# Shaping a helical minibinder against a Holliday junction resolvase

A tyrosine on one of the target's helices marks this site on a Holliday junction resolvase, an enzyme that cuts four-way DNA junctions. Just beyond it, a loop carrying two prolines and a phenylalanine runs into a strand. The binder is a helical protein of 70 residues.

Target sequence: MLKMPENSEPFKILSLDPGSSHVGVSILLDYLDGSDVVIDDSFTVHLKDSHPHYAEFGDLHGNRVIRLMQLGDAVLDLCRTHRPHAIIVEANYLGRFATAFAALVECVAMVRSAVYMYDPFLPLYQVDPSSAKINAGMERIKGTDKEDVRRAMRNRKGIVWNVNLDELDEHSVDACAIGVYCADHITPRVMPAEPIKKVKKVKVKKERKKRRRGKKR

Starting binder: MSERERRLKQIAVLAYKNHMQNLTDFVAELSAIEEHVPGLSEEARREIEELKAAARRHYEKAKEELKEMQ

This is the structural model for those sequences.
């Protein structure tokens, strides 16, 4: 059965940005009463090429497998520790499993398996990297700039920071943006209407969109 | 119903829809393993089919819960 917060407890989101050797993590609280979402904690879990529990396994299967097993363990531990009401993960890897036969385990597949072992009813949401960054306020432009996401997150309204954003590494910052996407678009909250004048009223056949409000019409 | 209760209901509807999609994806991933990974033991195949059966049961349960909410 789906678990929901009781009484005045916040709706808790566990946000994950998994990579080959790092996992960005953010814990978000949404009180569902119009108050700002809280980024309560954020950090990066480091996946190592050697691990006491997997040393002999790594000799047989390689270091990537050791890192994937640590990813699964970390996700399960985070779920047990924080008992979130929802998880969101970057979906870079979605669908790759259906077309690739060489990969036994992928980061997202390992996350999905760990969540299923913890609680098969725990919602696991996915977001592509572009959508989370655009939602944070980052322009869609060519090139790498790990500080663009931090700047966008710093300027974003509607967040209470229980951590120092300027001390977070890039993986943690990305996880924060992923979690805010979840709070904005997946676990609906009251949102101010803005920007209202995003698109001019133009009577041409071209796509000059009027601002639409959420799921209206 | 309070604003919080209304929002929790909206969240629950979305969550059950998402859960059904995730279970569908999980069954497809397990089927791809069975079809394309050579040398799977009979025991491994049996375990995969048990996971698929469990995922299908959870899918139907989520579908029932969603129906009762709407």
């Amino acid at each position: 059965m789906l678990k929901m917060p009781e009484n005045s407890e916040p709706f808790k989101i566990l946000s994950l940005d998994p990579g080959s050797s790092h996992v960005g993590v953010s814990i978000l609280l949404d009180y569902l009463d119009g108050s700002d979402v809280v980024i309560d904690d954020s950090f990066t879990v480091h996946l190592k090429d050697s691990h006491p529990h997997y040393a002999e396994f790594g000799d047989l299967h390689g270091n990537r497998v050791i890192r994937l097993m640590q990813l699964g363990d970390a996700v399960l531990d985070l779920c047990r520790t924080h008992r979130p009401h929802a998880i969101i993960v970057e979906a870079n890897y979605l669908g790759r499993f259906a077309t690739a036969f060489a990969a036994l385990v992928e980061c997202v597949a390992m996350v999905r398996s760990a969540v299923y072992m913890y609680d098969p009813f725990l919602p696991l949401y996915q977001v592509d990297p572009s959508s989370a960054k655009i939602n944070a306020g980052m322009e869609r432009i060519k090139g790498t700039d790990k500080e663009d996401v931090r700047r966008a997150m710093r300027n974003r309204k509607g967040i209470v920071w229980n951590v120092n954003l300027d001390e977070l590494d890039e993986h943690s910052v990305d996880a924060c943006a992923i979690g805010v996407y979840c709070a904005d678009h997946i676990t609906p909250r009251v949102m101010p209407a803005e920007p209202i004048k995003k698109v001019k009223k133009v009577k041409v056949k071209k796509e000059r969109k009027k601002r639409r409000r959420g799921k209206k019409r | 119903m309070s604003e919080r209760e209304r929002r929790l209901k909206q969240i629950a509807v979305l969550a059950y829809k998402n859960h059904m999609q995730n279970l569908t994806d999980f069954v497809a991933e397990l089927s791809a393993i069975e079809e394309h990974v050579p040398g799977l033991s009979e025991e491994a195949r049996r375990e995969i089919e048990e996971l698929k059966a469990a995922a299908r049961r959870h899918y139907e349960k989520a579908k029932e819960e969603l129906k009762e909410m709407q």

All structures and binding outcomes here are computed, reflecting predicted interface quality without experimental support.

## 1. Ala15Ile

The first mutant enlarges Ala15 in helix 1 of the starting binder, which has no reliable placement from which to read contacts. Predicted binding is essentially unchanged. The placement remains uncertain, and the starting design stays as the current lead.

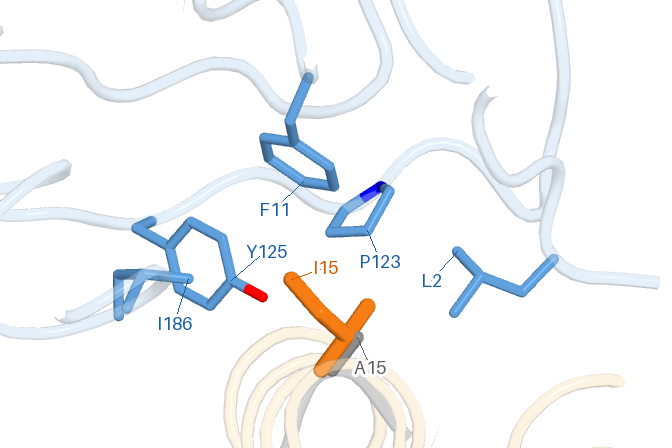
Ala15Ile, with the old binder laid onto the new pose, the old side chain gray, the new one orange, and target residues including Leu2, Pro123 and Tyr125 blue. Here and below, any dashes link polar atoms that lie close in one sampled model; the text counts only contacts that most of the models share.

## 2. Arg4Ala

Next, Arg4, whose partners are likewise unknown, is trimmed to alanine. This mutant is predicted to bind worse and is dropped. Neither version docks convincingly, so contacts cannot explain the difference.

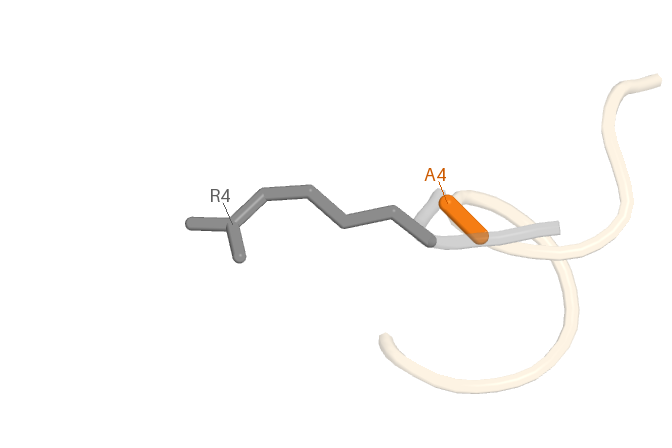
Arg4Ala, with the old binder laid onto the new pose and no target residue near enough to draw.

## 3. Leu23His

Histidine replaces Leu23, another helix 1 residue without assignable contacts. The mutant is predicted to bind far better and becomes the current lead. The binder now has a defined position, with His23 resting against target Tyr116. A flat, partly polar ring plausibly suits that tyrosine better than a branched hydrocarbon does.

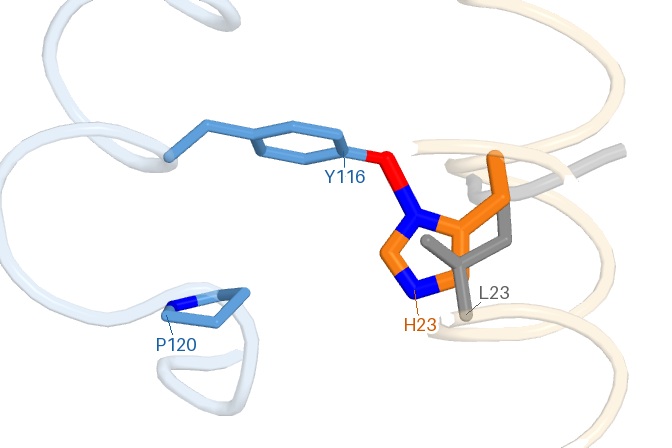
Leu23His beside target Tyr116 and Pro120.

## 4. Leu8Ala and Asn22Leu

This pair changes Leu8, which lies against target Pro5 and Leu32, and Asn22, which hydrogen-bonds to target Arg112. Predicted binding is far worse, and the binder loses its defined position. Removing either the hydrophobic contact or the polar group could be responsible.

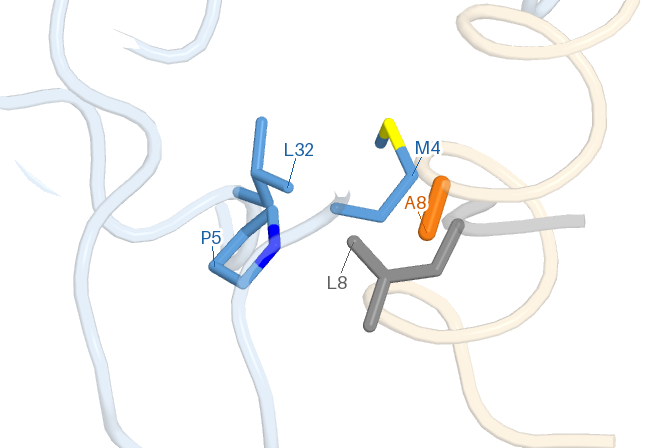
Leu8Ala beside target Met4, Pro5 and Leu32.

## 5. Tyr16Ile

Tyr16, which contacts target Leu2, becomes isoleucine. The result is expected to bind worse than the current lead. Ile16 still reaches Leu2, but elsewhere binder Asp25 loses its salt bridge to target Arg112, and binder His19 shifts its hydrogen bond from the backbone of target Phe121 to that of Pro120. The aromatic ring may help set how the whole helix lies.

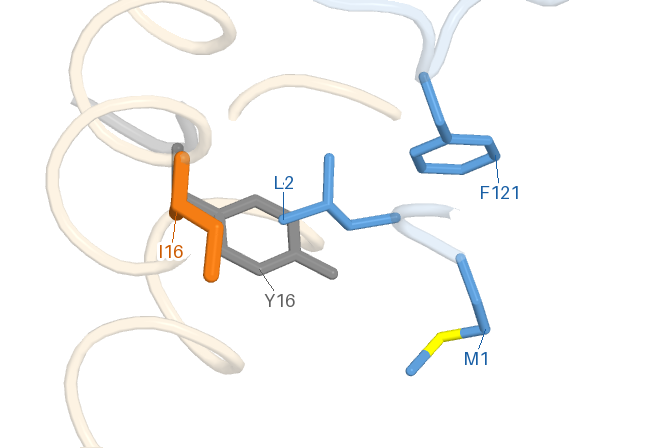
Tyr16Ile near target Met1, Leu2 and Phe121.

## 6. Asn18Val

Valine takes the place of Asn18, which hydrogen-bonds to the backbone of target Leu124 and leans on Tyr125. The mutant is predicted to bind much worse. Val18 keeps the tyrosine contact without the hydrogen bond, and the salt bridge from binder Asp25 to target Arg112 disappears again. A wholly nonpolar side chain may be a poor neighbour for this strand's polar backbone.

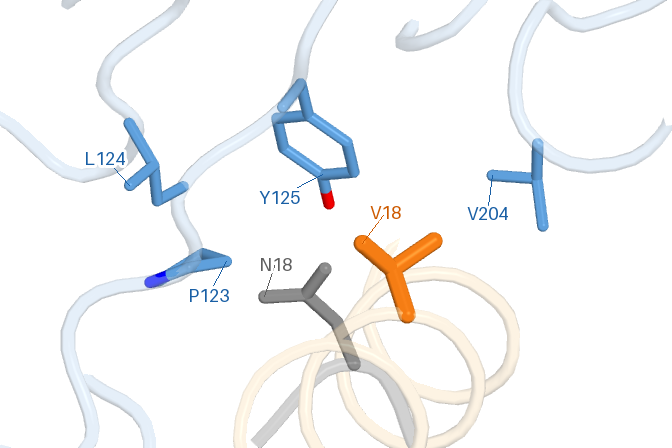
Asn18Val alongside target Pro123, Leu124 and Tyr125.

## 7. His19Tyr

His19, here changed to tyrosine, nestles against target Phe121, Leu122 and Pro123 and hydrogen-bonds to the Phe121 backbone. Far worse binding is predicted, with no dependable arrangement of the complex. The longer ring is probably too bulky to sit against this loop.

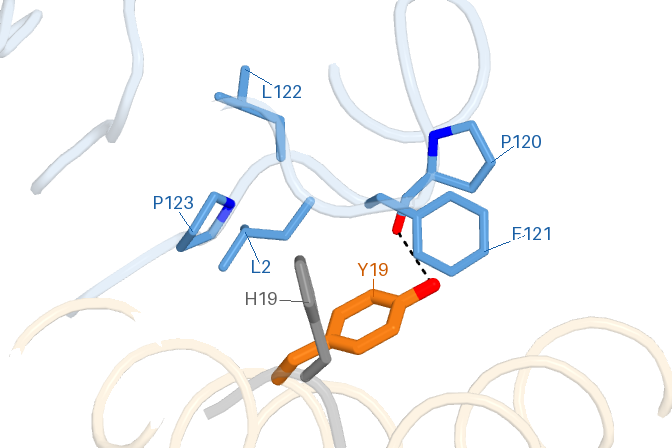
His19Tyr with target Leu2 and the stretch from Pro120 to Pro123.

## 8. Asn18Phe and Glu29Gly

Asn18, next to target Leu124 and Tyr125, becomes phenylalanine. Glycine replaces Glu29, which contacts target Val105, Val108 and Ala109 and forms a salt bridge with Arg112. Together they make predicted binding far worse and leave the docking unresolved. Crowding at the strand, lost contacts and glycine's tendency to loosen helices are all candidate causes.

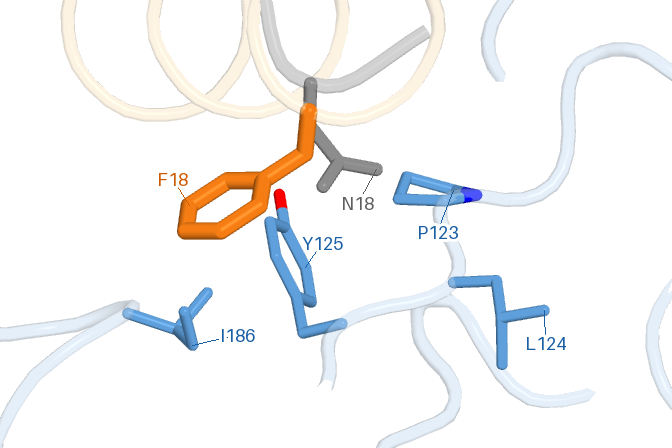
Asn18Phe, laid onto the earlier design's pose, near target Pro123, Leu124, Tyr125 and Ile186.

## 9. Arg7Glu

This mutation reverses the charge of Arg7, which touches target Leu32 and Val190 and hydrogen-bonds to the Thr187 backbone. The mutant is modelled as binding much worse and cannot be placed reliably. Glutamate cannot donate a hydrogen bond as arginine does, and nearby target Asp30 and Asp33 may repel it.

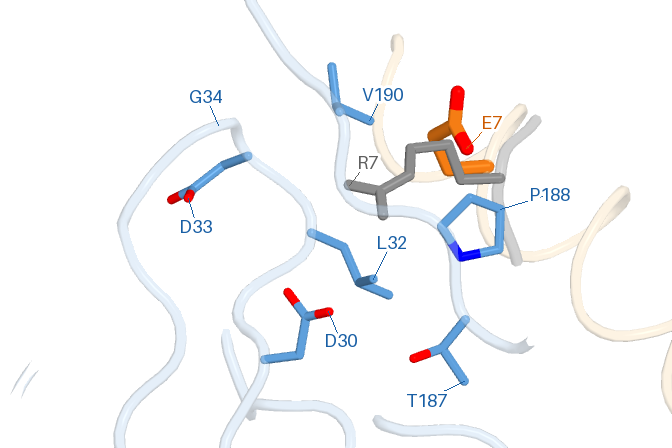
Arg7Glu among target Asp30, Leu32, Asp33, Thr187 and Val190.

## 10. Ala15Leu and Asp25Gln

Leucine replaces Ala15, which sits against target Leu2 and Pro123, while glutamine replaces Asp25, a salt-bridge partner of target Arg112. Binding is predicted to be far worse, and no clear placement survives. Either added bulk or lost charge could matter. The earlier neutral Ala15Ile cannot settle this, because that binder had no defined position to lose.

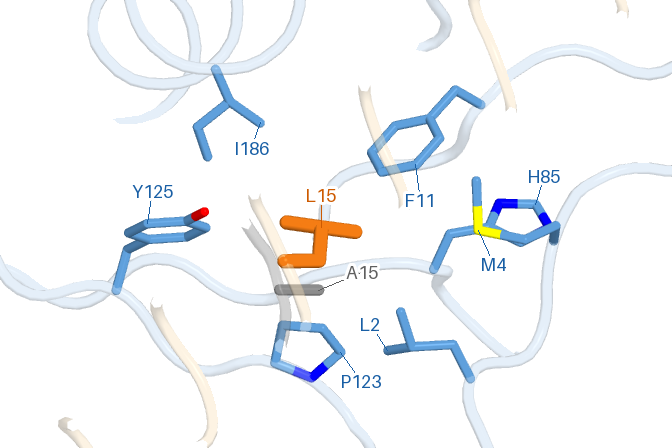
Ala15Leu surrounded by target Leu2, Met4, Phe11, Pro123 and Tyr125.

## 11. Leu8Phe and Leu14Phe

Two leucines become phenylalanines: Leu8, against target Pro5 and Leu32, and Leu14, against target Ile186. The double mutant is predicted to bind far worse. Its position on the target is uncertain, perhaps because one or both rigid rings fail to fit where leucine does.

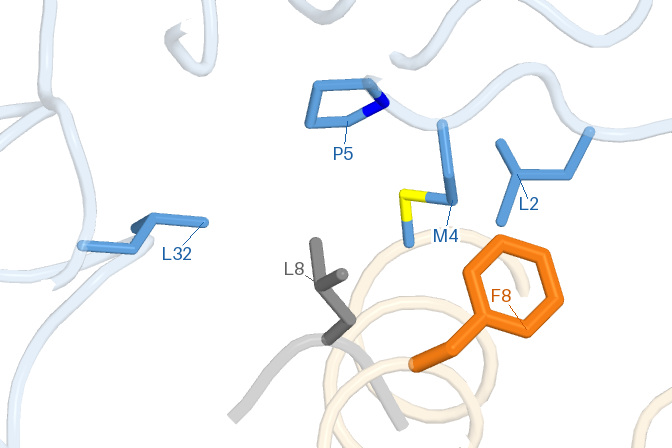
Leu8Phe, laid onto the earlier design's pose, near target Leu2, Met4, Pro5 and Leu32.

## 12. Leu14Met and Glu29Trp

Methionine replaces Leu14 at target Ile186, and tryptophan replaces Glu29, which lies along the target helix and pairs with its Arg112. Predicted binding stays about level, so neither mutation is kept. Met14 reaches target Tyr125 as well as Ile186, Trp29 finds no lasting partner, and binder Phe26 leaves target Ser113. Gains and losses may cancel, or Glu29 may simply be dispensable.

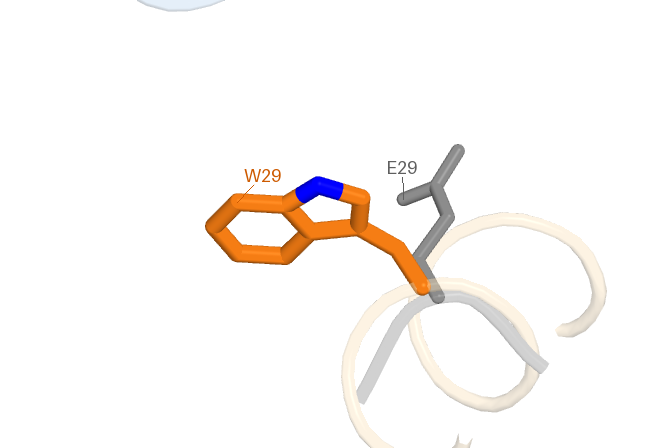
Glu29Trp, with the old binder laid onto the new pose and no target residue close enough to show.

## 13. Asn18Met

Methionine is tried alone in place of Asn18, the neighbour of target Leu124 and Tyr125. The prediction is for much worse binding, without a trustworthy pose. Like valine and phenylalanine, methionine lacks a side-chain hydrogen-bond donor, which suggests that hydrophobic contact alone is insufficient here.

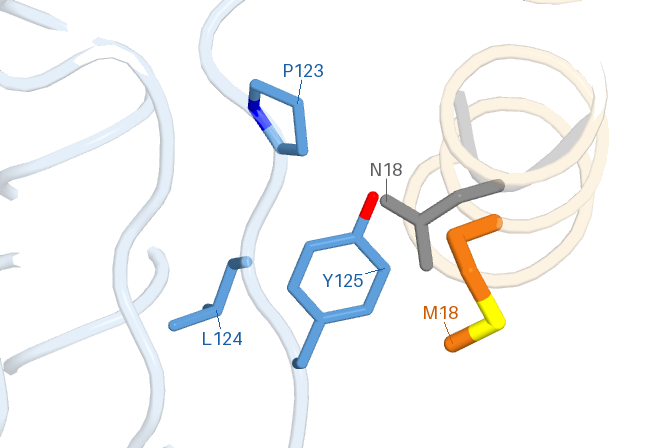
Asn18Met beside target Pro123, Leu124 and Tyr125.

## 14. Asn18Thr and Lys61Gln

Asn18 becomes threonine at the same target strand, while Lys61, which touches target Phe121 from helix 2, becomes glutamine. This mutant is predicted to bind far better, and both mutations enter the current lead.

Thr18 keeps target Tyr125 but gives up the Leu124 hydrogen bond, so that bond is apparently not essential. Gln61 still touches Phe121. Elsewhere, binder His23 gains a hydrogen bond to the backbone of target Pro120, binder Asp25 settles against target Arg112, and binder Leu51 meets target Met117. A small polar residue at 18 may let the helices seat more closely, but neither mutation can be credited alone.

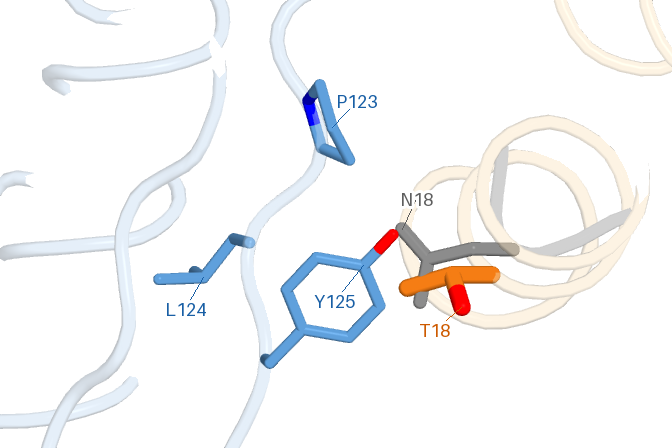
Asn18Thr beside target Pro123, Leu124 and Tyr125.

## 15. His19Ile

Isoleucine replaces His19, which now hydrogen-bonds to the backbone of target Pro120 and Phe121 and lies along Phe121 to Pro123. Better binding is predicted, making this the current lead. Ile19 retains contact with Phe121 and Pro123. Binder Tyr16 gains a hydrogen bond to the target Leu2 backbone, and binder Thr18 reaches target Pro123. Binder Asn22 trades its bond to target Arg112 for contact with Leu124. Taken with the tyrosine result, this suggests that a compact fit matters more here than hydrogen bonding.

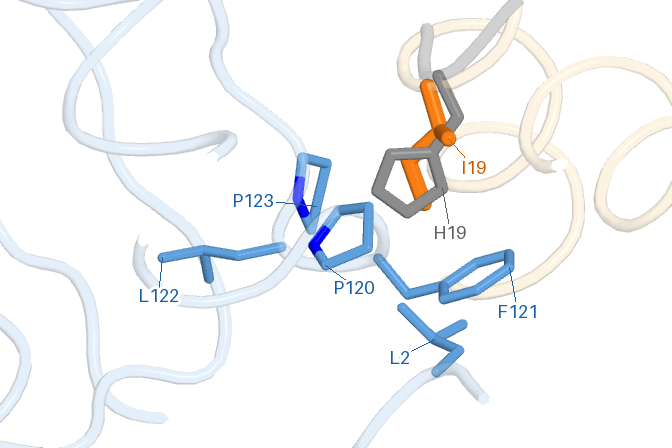
His19Ile with target Leu2 and the stretch from Pro120 to Pro123.

## 16. Arg4Ser

Arg4, shortened here to serine, touches target Ser8 and hydrogen-bonds to the backbone of target Asn7, Glu9 and Tyr31. The mutant is predicted to bind about as well, and the current lead stands. Ser4 makes no persistent contact, and binder Leu8 loses target Leu32. The arginine's bonds seem to add little in this setting, though the contacts do not say why.

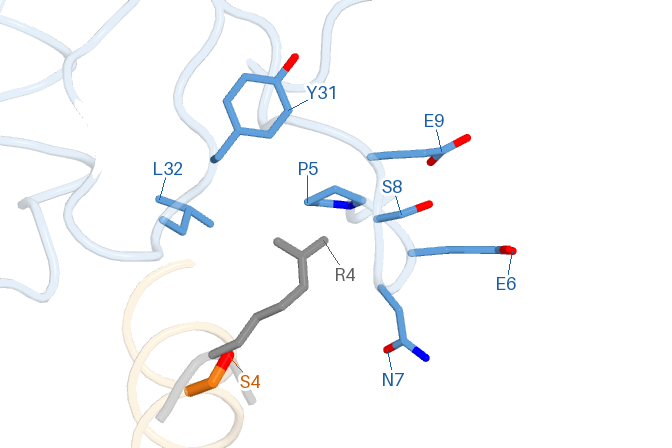
Arg4Ser near target Asn7, Ser8, Glu9 and Tyr31.

## The resulting design

The best design is mutant 15, carrying Asn18Thr, His19Ile, Leu23His and Lys61Gln. It has a confidently modelled interface and is predicted to bind far better than the start.

Final binder: MSERERRLKQIAVLAYKTIMQNHTDFVAELSAIEEHVPGLSEEARREIEELKAAARRHYEQAKEELKEMQ

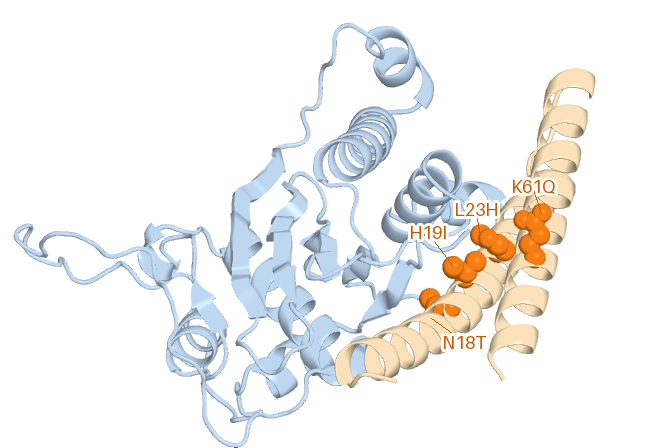
The whole final complex, with the target pale blue, the binder pale orange and side chains that differ from the start as orange spheres.

## What this target wants

The predictions favor a long helix fitted closely to the target segment from Tyr116 to Tyr125. On the binder, that means histidine at 23, the clearest single gain, a compact hydrophobe at 19, and a small polar residue at 18, best as threonine accompanied by Gln61.

Toward one end, binder Leu8, Ile11, Leu14, Ala15 and Tyr16 cover the target's hydrophobic N-terminal residues and the patch around its Leu32 and Ile186. Toward the other, binder Asp25 and Glu29 offer negative charge to target Arg112, although Glu29 appears replaceable.

The predictions disfavor nonpolar side chains at binder position 18, tyrosine at 19, glutamate at 7 and isoleucine in place of Tyr16. Paired mutations also argue, less firmly, against shrinking Leu8, adding bulk at 8, 14 or 15, making Asn22 nonpolar or neutralizing Asp25.